# Mutating a minibinder against ribonuclease Z

Our target was ribonuclease Z from Parasynechococcus marenigrum: MQVTFLGTSSGVPTRARNVSAVALRLPQRSEMWLFDCGEGTQHQFLRSDLRLSQLRRVFVTHMHGDHVFGLPGLLASLGLSGSCQDGVDLYGPDPLESFLKGALNTSSTRIGYPLQVHRSRPAAEQGTLLFEDDELTVRCTPLTHRVPAYAYRVDQKPLAGRFDIDKARSLGIPPGPVYAQLKRGESVTLEDGRVIDGTTLCGPERPGVSVMICTDTVFCDAAVELARGVDLLIHESTFAHAEAEMAFQKQHSTSTMAAQTAAEAGVGQLAITHLSPRYVPGNPVSPDDLLKEAQAIFPNTVLAKDFLSLDVKPCCNSS

The minibinder started out as: SFAEELKRLGKEFRSKGSYSAAFLEYMIAALERRVARAKARGEDPEVSEVILEIYREALEEVRSR

This is the structural model for those sequences.
């Protein structure tokens, strides 16, 4: 899994930072998911190496305009390309469907492909399962914000171990489609009648990786609980620590609240994003100062920038 | 240790900011729930307890003004 930040500003764009969008690339599936779609997200795709034709799922955290106003235009443009015949699934707060219908209907826009909208309502205190297949799960939890808002956690299920090609050759297994089945840990029957269990040709099962997208919220226990042991936490850091009262009143996080969440949840890495546009040249506080504040609490913190890509890697010592 | 670093940072951060009682009460309530949850799970609550004490001391200071 690889994350690419397409927008890292809060509320309004700056010259350097678009409003919220985070892409998750799933290279084994030739598939991409999007978390939020602020205005200009489609233009950010054009400036990236990401292939919008690979989009299959969009997760909307909340209905504030800096997270959703790019979505109708992006979905319409995707339909015109003719590359999304399998359709797109959308996940988000209850008003998401009405917002899209309003924008598309009043502009006489036809999408031309399957478009399903799913509600991100919590049903359990440990997070709600929104999506599951053979490889991946997605869970959500409500956050503490001015409007209904959700964090999303993506977990990759355990992977088959590395394939031992030398052992396969020593057993007389011919190269070809059989190797692909064995690499997946499947059992195959050879032409000589032997049944080969692919798990005997693979090393130890490898742990899957996980990522959580936690945007607009003041410090909240639900975010810490869903983030437990995640390999990469992406968390809003709208304000510097000195602005904690403003963050509280506006129900946003400081750099130090984001790092506290990461430290208490025992995450692998923290990426801070969703920066207030107030931290521009002329302000004595810069985005790098927010990073330094976070690193003082959680050393493995990076500052997100537009077009930054991060590979999601397993935590060291998983016990 | 990380807990010792948090204690040092707590003193430094209090000197840099002005906080309302409402904010401090919010943070204290959240951390009390986390400490209780950690104890119920048999986990070490030390990090959360250190942070909780930082906020409690800050609240006492605000209320003594």
């Amino acid at each position: 899994m690889q994350v690419t930040f397409l927008g890292t500003s809060s509320g309004v764009p700056t010259r350097a930072r678009n409003v919220s969008a985070v892409a998750l690339r799933l290279p084994q599936r030739s598939e991409m998911w999007l978390f939020d779609c602020g205005e200009g997200t489609q233009h950010q795709f054009l400036r990236s190496d990401l292939r919008l034709s690979q989009l299959r799922r969009v997760f909307v955290t909340h209905m504030h305009g800096d997270h959703v106003f790019g979505l109708p235009g992006l979905l319409a443009s995707l339909g015109l390309s003719g590359s999304c015949q399998d359709g797109v699934d959308l996940y988000g707060p209850d008003p998401l469907e009405s917002f899209l219908k309003g924008a598309l209907n009043t502009s006489s826009t036809r999408i031309g492909y399957p478009l399903q909208v799913h509600r991100s309502r919590p049903a359990a205190e440990q997070g709600t399962l929104l999506f599951e297949d053979d490889e991946l799960t997605v869970r959500c939890t409500p956050l503490t914000h001015r409007v209904p808002a959700y964090a999303y956690r993506v977990d990759q299920k355990p992977l088959a171990g590395r394939f031992d090609i030398d052992k396969a050759r020593s057993l007389g297994i011919p190269p070809g489609p059989v190797y692909a089945q064995l690499k997946r840990g499947e059992s195959v029957t050879l032409e000589d009648g032997r049944v080969i269990d692919g798990t005997t040709l693979c090393g130890p099962e490898r742990p899957g990786v996980s990522v959580m997208i936690c945007t607009d919220t003041v410090f909240c226990d639900a975010a810490v609980e869903l983030a437990r042991g995640v390999d990469l936490l992406i968390h809003e850091s709208t304000f510097a620590h000195a602005e904690a009262e403003m963050a509280f009143q506006k129900q946003h996080s400081t750099s130090t609240m984001a790092a506290q969440t990461a430290a208490e949840a025992g995450v692998g890495q923290l990426a801070i994003t969703h920066l207030s546009p107030r931290y521009v040249p002329g302000n004595p506080v810069s985005p790098d100062d927010l990073l330094k504040e976070a690193q003082a609490i959680f050393p493995n913190t990076v500052l997100a920038k537009d077009f930054l890509s991060l590979d999601v890697k397993p935590c060291c010592n998983s016990s | 240790s990380f807990a010792e670093e948090l204690k040092r940072l707590g003193k430094e951060f209090r000197s840099k900011g002005s906080y309302s009682a409402a904010f401090l009460e919010y943070m204290i309530a959240a951390l009390e729930r986390r400490v209780a949850r950690a104890k119920a799970r048999g986990e070490d609550p030390e990090v959360s307890e250190v942070i909780l004490e930082i906020y409690r001391e800050a609240l006492e200071e605000v209320r003594s003004r």

All the structures and binding outcomes here were computed predictions, not measurements.

## F to W at position 23, R to A at position 37

The first candidate changed the binder's second helix, with F to W at position 23 and R to A at position 37. F23 had rested against the target's A244, F248 and M257, while R37 had formed salt bridges with its D221 and E225.

As far as predicted binding went, the pair was very detrimental, and the start remained our working design. The candidate could not be placed reliably on the target. Extra bulk or lost charge pairing could have been responsible.

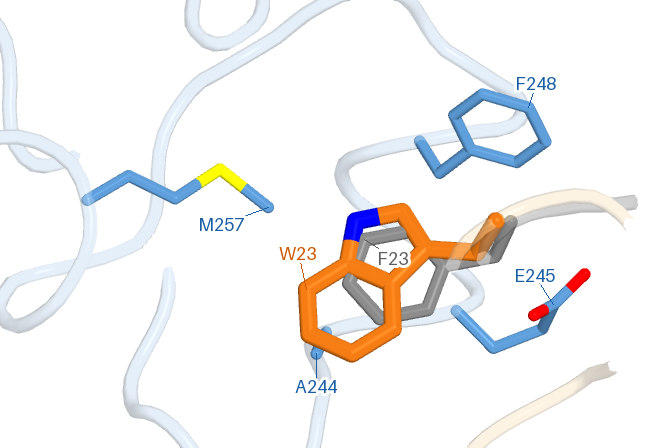
F to W at position 23 beside target A244, F248 and M257, with the old side chain gray, the new one orange and the target's residues blue. Throughout, dashed lines are the polar contacts of just the one model drawn; the text follows the consensus of the predictions, so the two can differ.

## F to W at position 23, L to F at position 31

Next, F to W at position 23 came with L to F at position 31. While F23 had lain against the target's F248 patch, L31 had only grazed its Q260 and E264.

The thing to know about this pair is that it greatly weakened the modelled interaction, so it was dropped. Again, no dependable binding arrangement emerged. Suspicion fell on the shared tryptophan, although it was never tested alone.

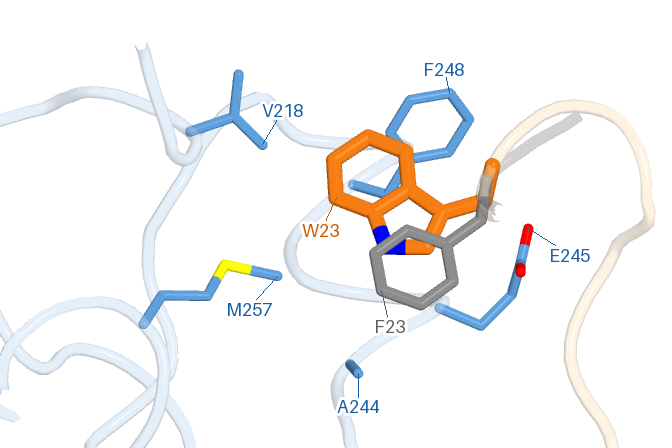
F to W at position 23, overlaid on the earlier design's pose, near target V218, A244, F248 and M257.

## S to R at position 20

Then came S to R at position 20. This loop serine had hydrogen-bonded to the target's E245 through both backbone and side chain.

Computationally, this candidate bound unfavorably compared with the working design and was set aside. Its placement was uncertain. You might expect arginine to suit a nearby glutamate, but serine's short-range hydrogen bonding probably mattered more than an opposite charge.

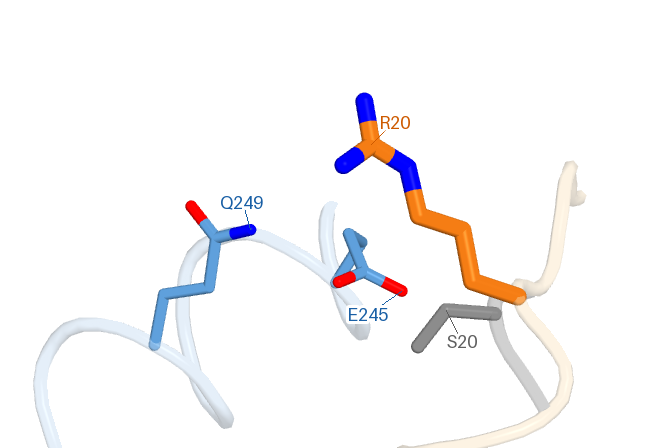
S to R at position 20, with target E245 and Q249.

## F to M at position 23

What about F to M at position 23? Remember, that ring had touched the target's A244, F248 and M257.

Applied to the working design, the mutation favored predicted binding and was carried forward. M23 still met the target's A244 and F248, though no longer M257. A flexible, nonpolar chain perhaps fitted this surface more comfortably than a rigid ring.

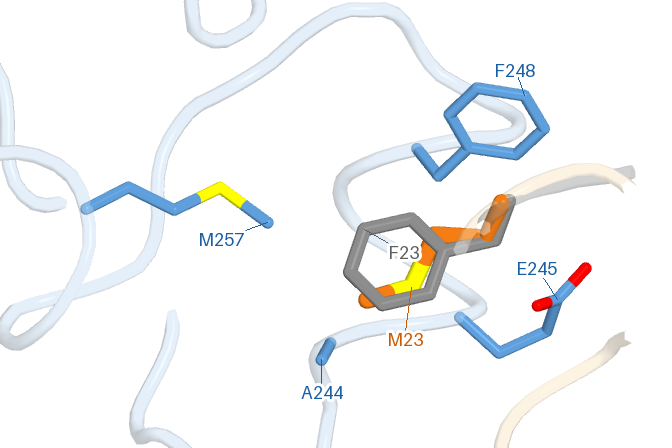
F to M at position 23, with target A244, F248 and M257.

## S to A at position 18, S to N at position 48

This candidate combined S to A at position 18 with S to N at position 48. The loop residue S18 had brushed the target's E245, and S48, in the third helix, had hydrogen-bonded to target E264.

Mutated this way, the binder was expected to bind much less strongly, so both serines stayed. A18 skimmed the target's A242 and E245, and N48 leaned on target E264 without the hydrogen bond. That loss may have contributed, but these modest changes hardly explained so large a drop.

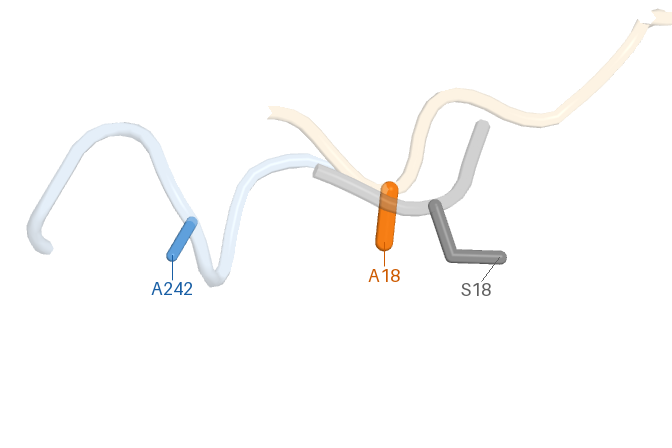
S to A at position 18, with target A242.

## F to L at position 13, A to F at position 22

Next were F to L at position 13 and A to F at position 22. From the first helix, F13 had contacted the target's H241, T256, E293 and I297, with a backbone hydrogen bond to H241. A22 had scarcely reached target F248.

For computed binding, the pair was roughly neutral, and it was not adopted. L13 kept only the contacts with target H241, while F22 settled against target F248. A loss and a gain may have cancelled, or neither mattered much.

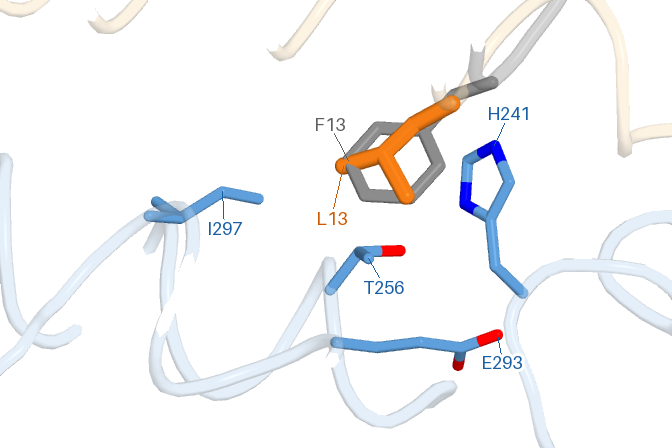
F to L at position 13, with target H241, T256, E293 and I297.

## R to Y at position 33, R to H at position 37

Here the mutations were R to Y at position 33 and R to H at position 37. R33 had lacked a consistent partner, whereas R37 had paired with the target's D221 and E225.

The point about this pair is that it sharply weakened the predicted interaction, and both arginines stayed. There was no trustworthy pose to inspect, but removing positive charge beside an acidic patch was a plausible cause.

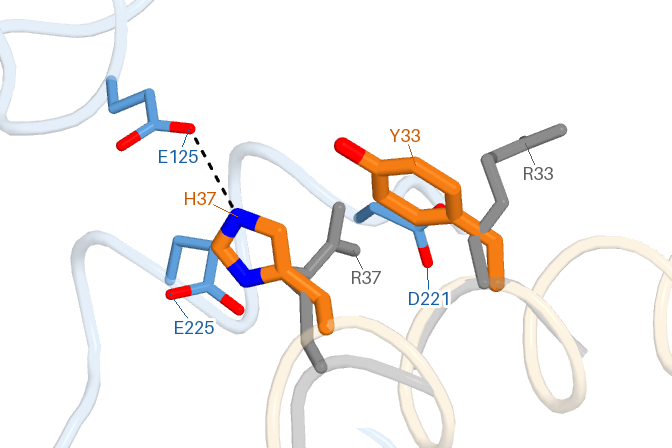
R to Y at position 33 and R to H at position 37, with target E125, D221 and E225.

## Y to S at position 26, V to I at position 47

Now consider Y to S at position 26 with V to I at position 47. Y26 had lain against the target's V218 and F248 and hydrogen-bonded to its F219 backbone. V47 had touched target A263 and E264.

In the calculations, this candidate compared unfavorably with the working design and was discarded. The binder sat differently, with S26 making no lasting contact and I47 meeting target F219. Losing tyrosine's ring and reach may have removed an anchor.

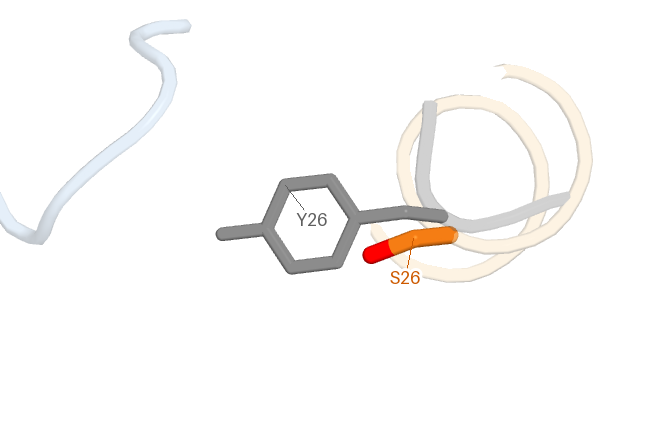
Y to S at position 26, with the old binder overlaid on the new pose.

## F to L at position 13, R to W at position 34

F to L at position 13 returned, alongside R to W at position 34. F13 had covered the patch around the target's H241. R34 had touched target V224 and formed salt bridges with D221 and E264.

Introduced into the working design, these mutations strongly favored modelled binding, and both were kept. L13 held the target's H241 and T256, while W34 spread across its V224, E225 and R228. The binder's A30 and R33 gained packing against target D221, and L31 against target F219, although S48 lost its hydrogen bond. Tryptophan's broad face plausibly seated the helix better, but neither mutation was tested alone.

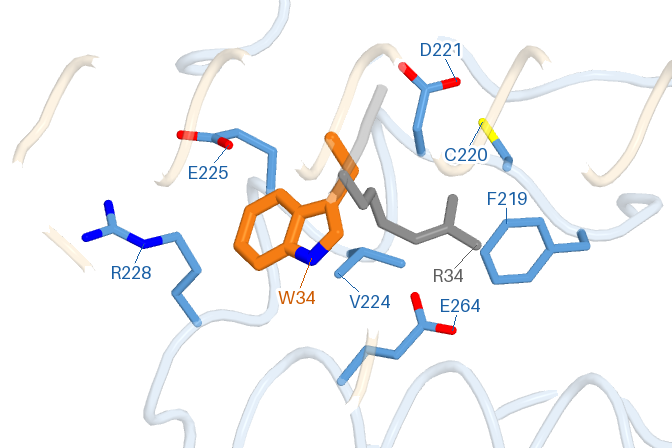
R to W at position 34, with target D221, V224, E225, R228 and E264.

## M to R at position 23, V to L at position 47

The next candidate carried M to R at position 23 and V to L at position 47. M23 had contacted the target's A244 and F248, and V47 its A263 and E264.

With these changes, the binder was predicted to bind far less strongly, and neither was retained. No convincing placement appeared. A charge against a nonpolar patch seemed a likely problem, though leucine could have contributed.

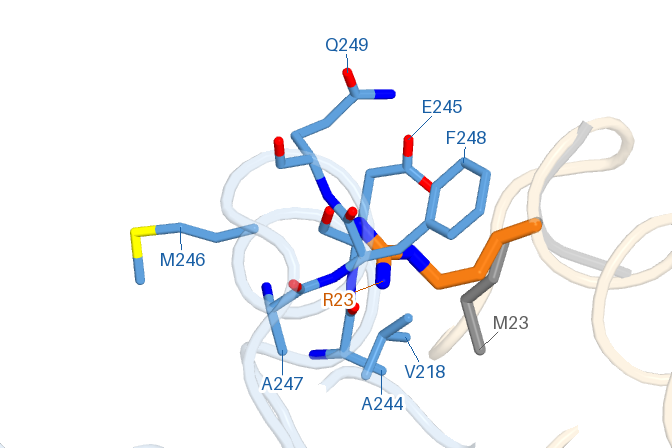
M to R at position 23, overlaid on the earlier design's pose, near target V218, A244, E245 and F248.

## S to D at position 18

Back in the loop came S to D at position 18, where serine had made only glancing contact with the target's E245.

As far as expected binding went, the mutation was about neutral, and serine stayed. D18 likewise just brushed that glutamate, probably too peripherally for the like charges to matter.

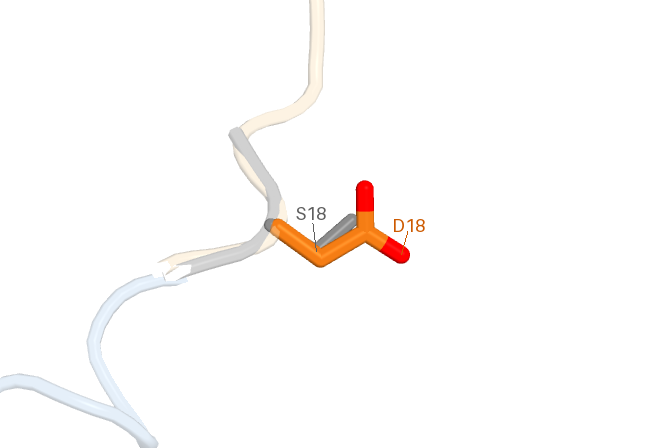
S to D at position 18 of the binder.

## R to N at position 37, S to E at position 48

Then we had R to N at position 37 and S to E at position 48. R37 had touched the target's E125 and formed a salt bridge with its D221. S48 had rested on target E264.

What you should know is that the pair greatly weakened the computed interaction and was rejected. N37 had no stable partner, E48 put negative charge beside target E264, and the packing recently gained by the binder's A30, L31 and R33 disappeared. Lost attraction and added repulsion could both have hurt.

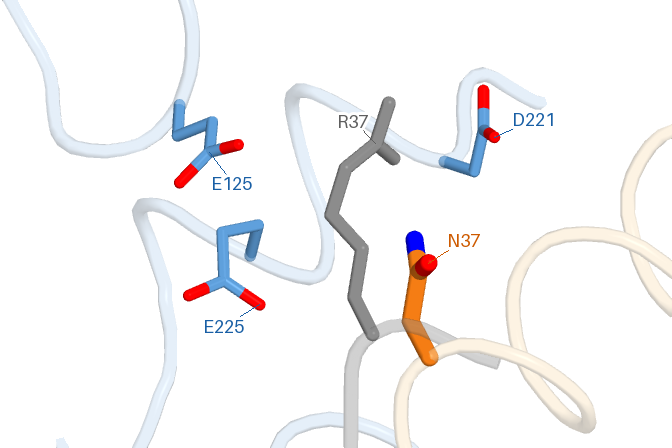
R to N at position 37, with target E125, D221 and E225.

## L to T at position 13, M to W at position 23

Another candidate paired L to T at position 13 with M to W at position 23. L13 had contacted the target's H241 and T256, and M23 its A244 and F248.

Computationally, it bound very unfavorably compared with the working design, which stood unchanged. T13 still touched target H241 but lost the backbone hydrogen bond and the T256 contact. W23 added target M257 to its partners, while the binder's M27 lost that contact and its L6 gained target I297. Tryptophan may have crowded its neighbor, or threonine may have loosened the hold on H241.

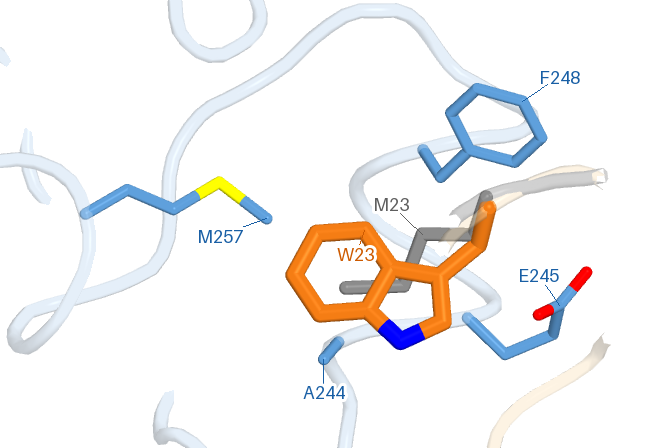
M to W at position 23, with target A244, F248 and M257.

## F to Y at position 2, L to E at position 31

Now take F to Y at position 2 with L to E at position 31. F2, in the first helix, had grazed the target's I297, and L31 had leaned on its F219.

Applied to the working design, the pair favored predicted binding and was kept. Y2 hydrogen-bonded to the backbone of target I297. E31 retained the contact with target F219 and hydrogen-bonded to Q260. These bonds apparently outweighed E31's closeness to the like-charged target E264, and the loss of binder V47's contacts with target A263 and E264.

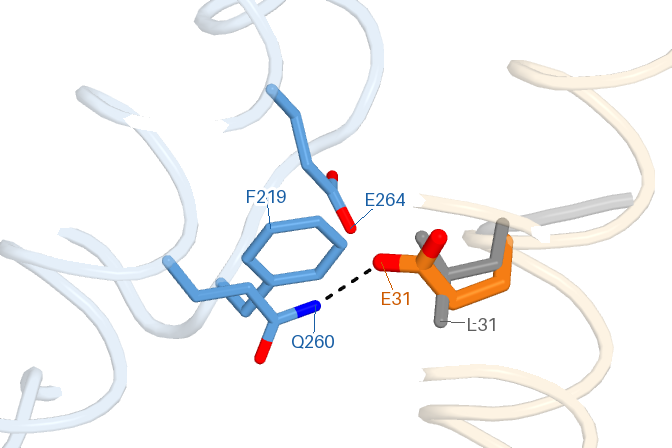
L to E at position 31, with target F219, Q260 and E264.

## What the predictions favored

The best design overall, predicted to bind far better than the start, carried Y2, L13, M23, E31 and W34: SYAEELKRLGKELRSKGSYSAAMLEYMIAAEERWVARAKARGEDPEVSEVILEIYREALEEVRSR

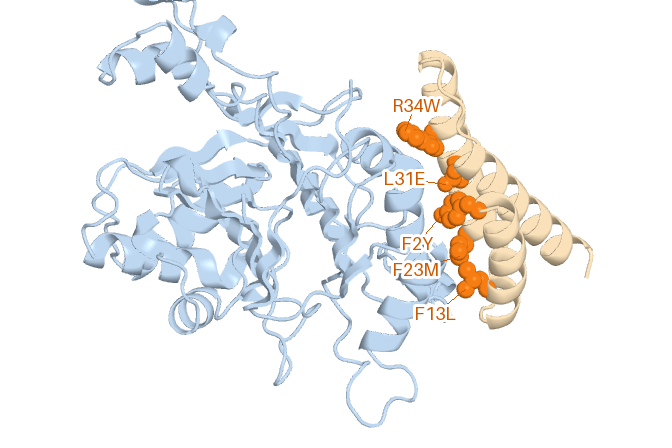
The whole final complex, with the target pale blue, the binder pale orange and side chains that differ from the start as orange spheres.

So what did this target want? Along the binder's second helix, the predictions favored flexible, nonpolar methionine at 23 against target A244 and F248, the only gain traced to a single mutation. They also favored designs with tyrosine at 26 reaching the target's F219 backbone, a broad aromatic at 34 over its V224, and arginine at 37 beside its D221.

Around that core, the favored designs had leucine or phenylalanine at 13, serine at 20 bonding to target E245, and hydrogen-bonding side chains at 2 and 31.

And what should you avoid? The predictions disfavored arginine at 20. With less certainty, because the mutations came in pairs, they also disfavored tryptophan or arginine at 23, threonine at 13, serine at 26, losing the positive charge at 37, and asparagine or glutamate at 48 beside the target's E264.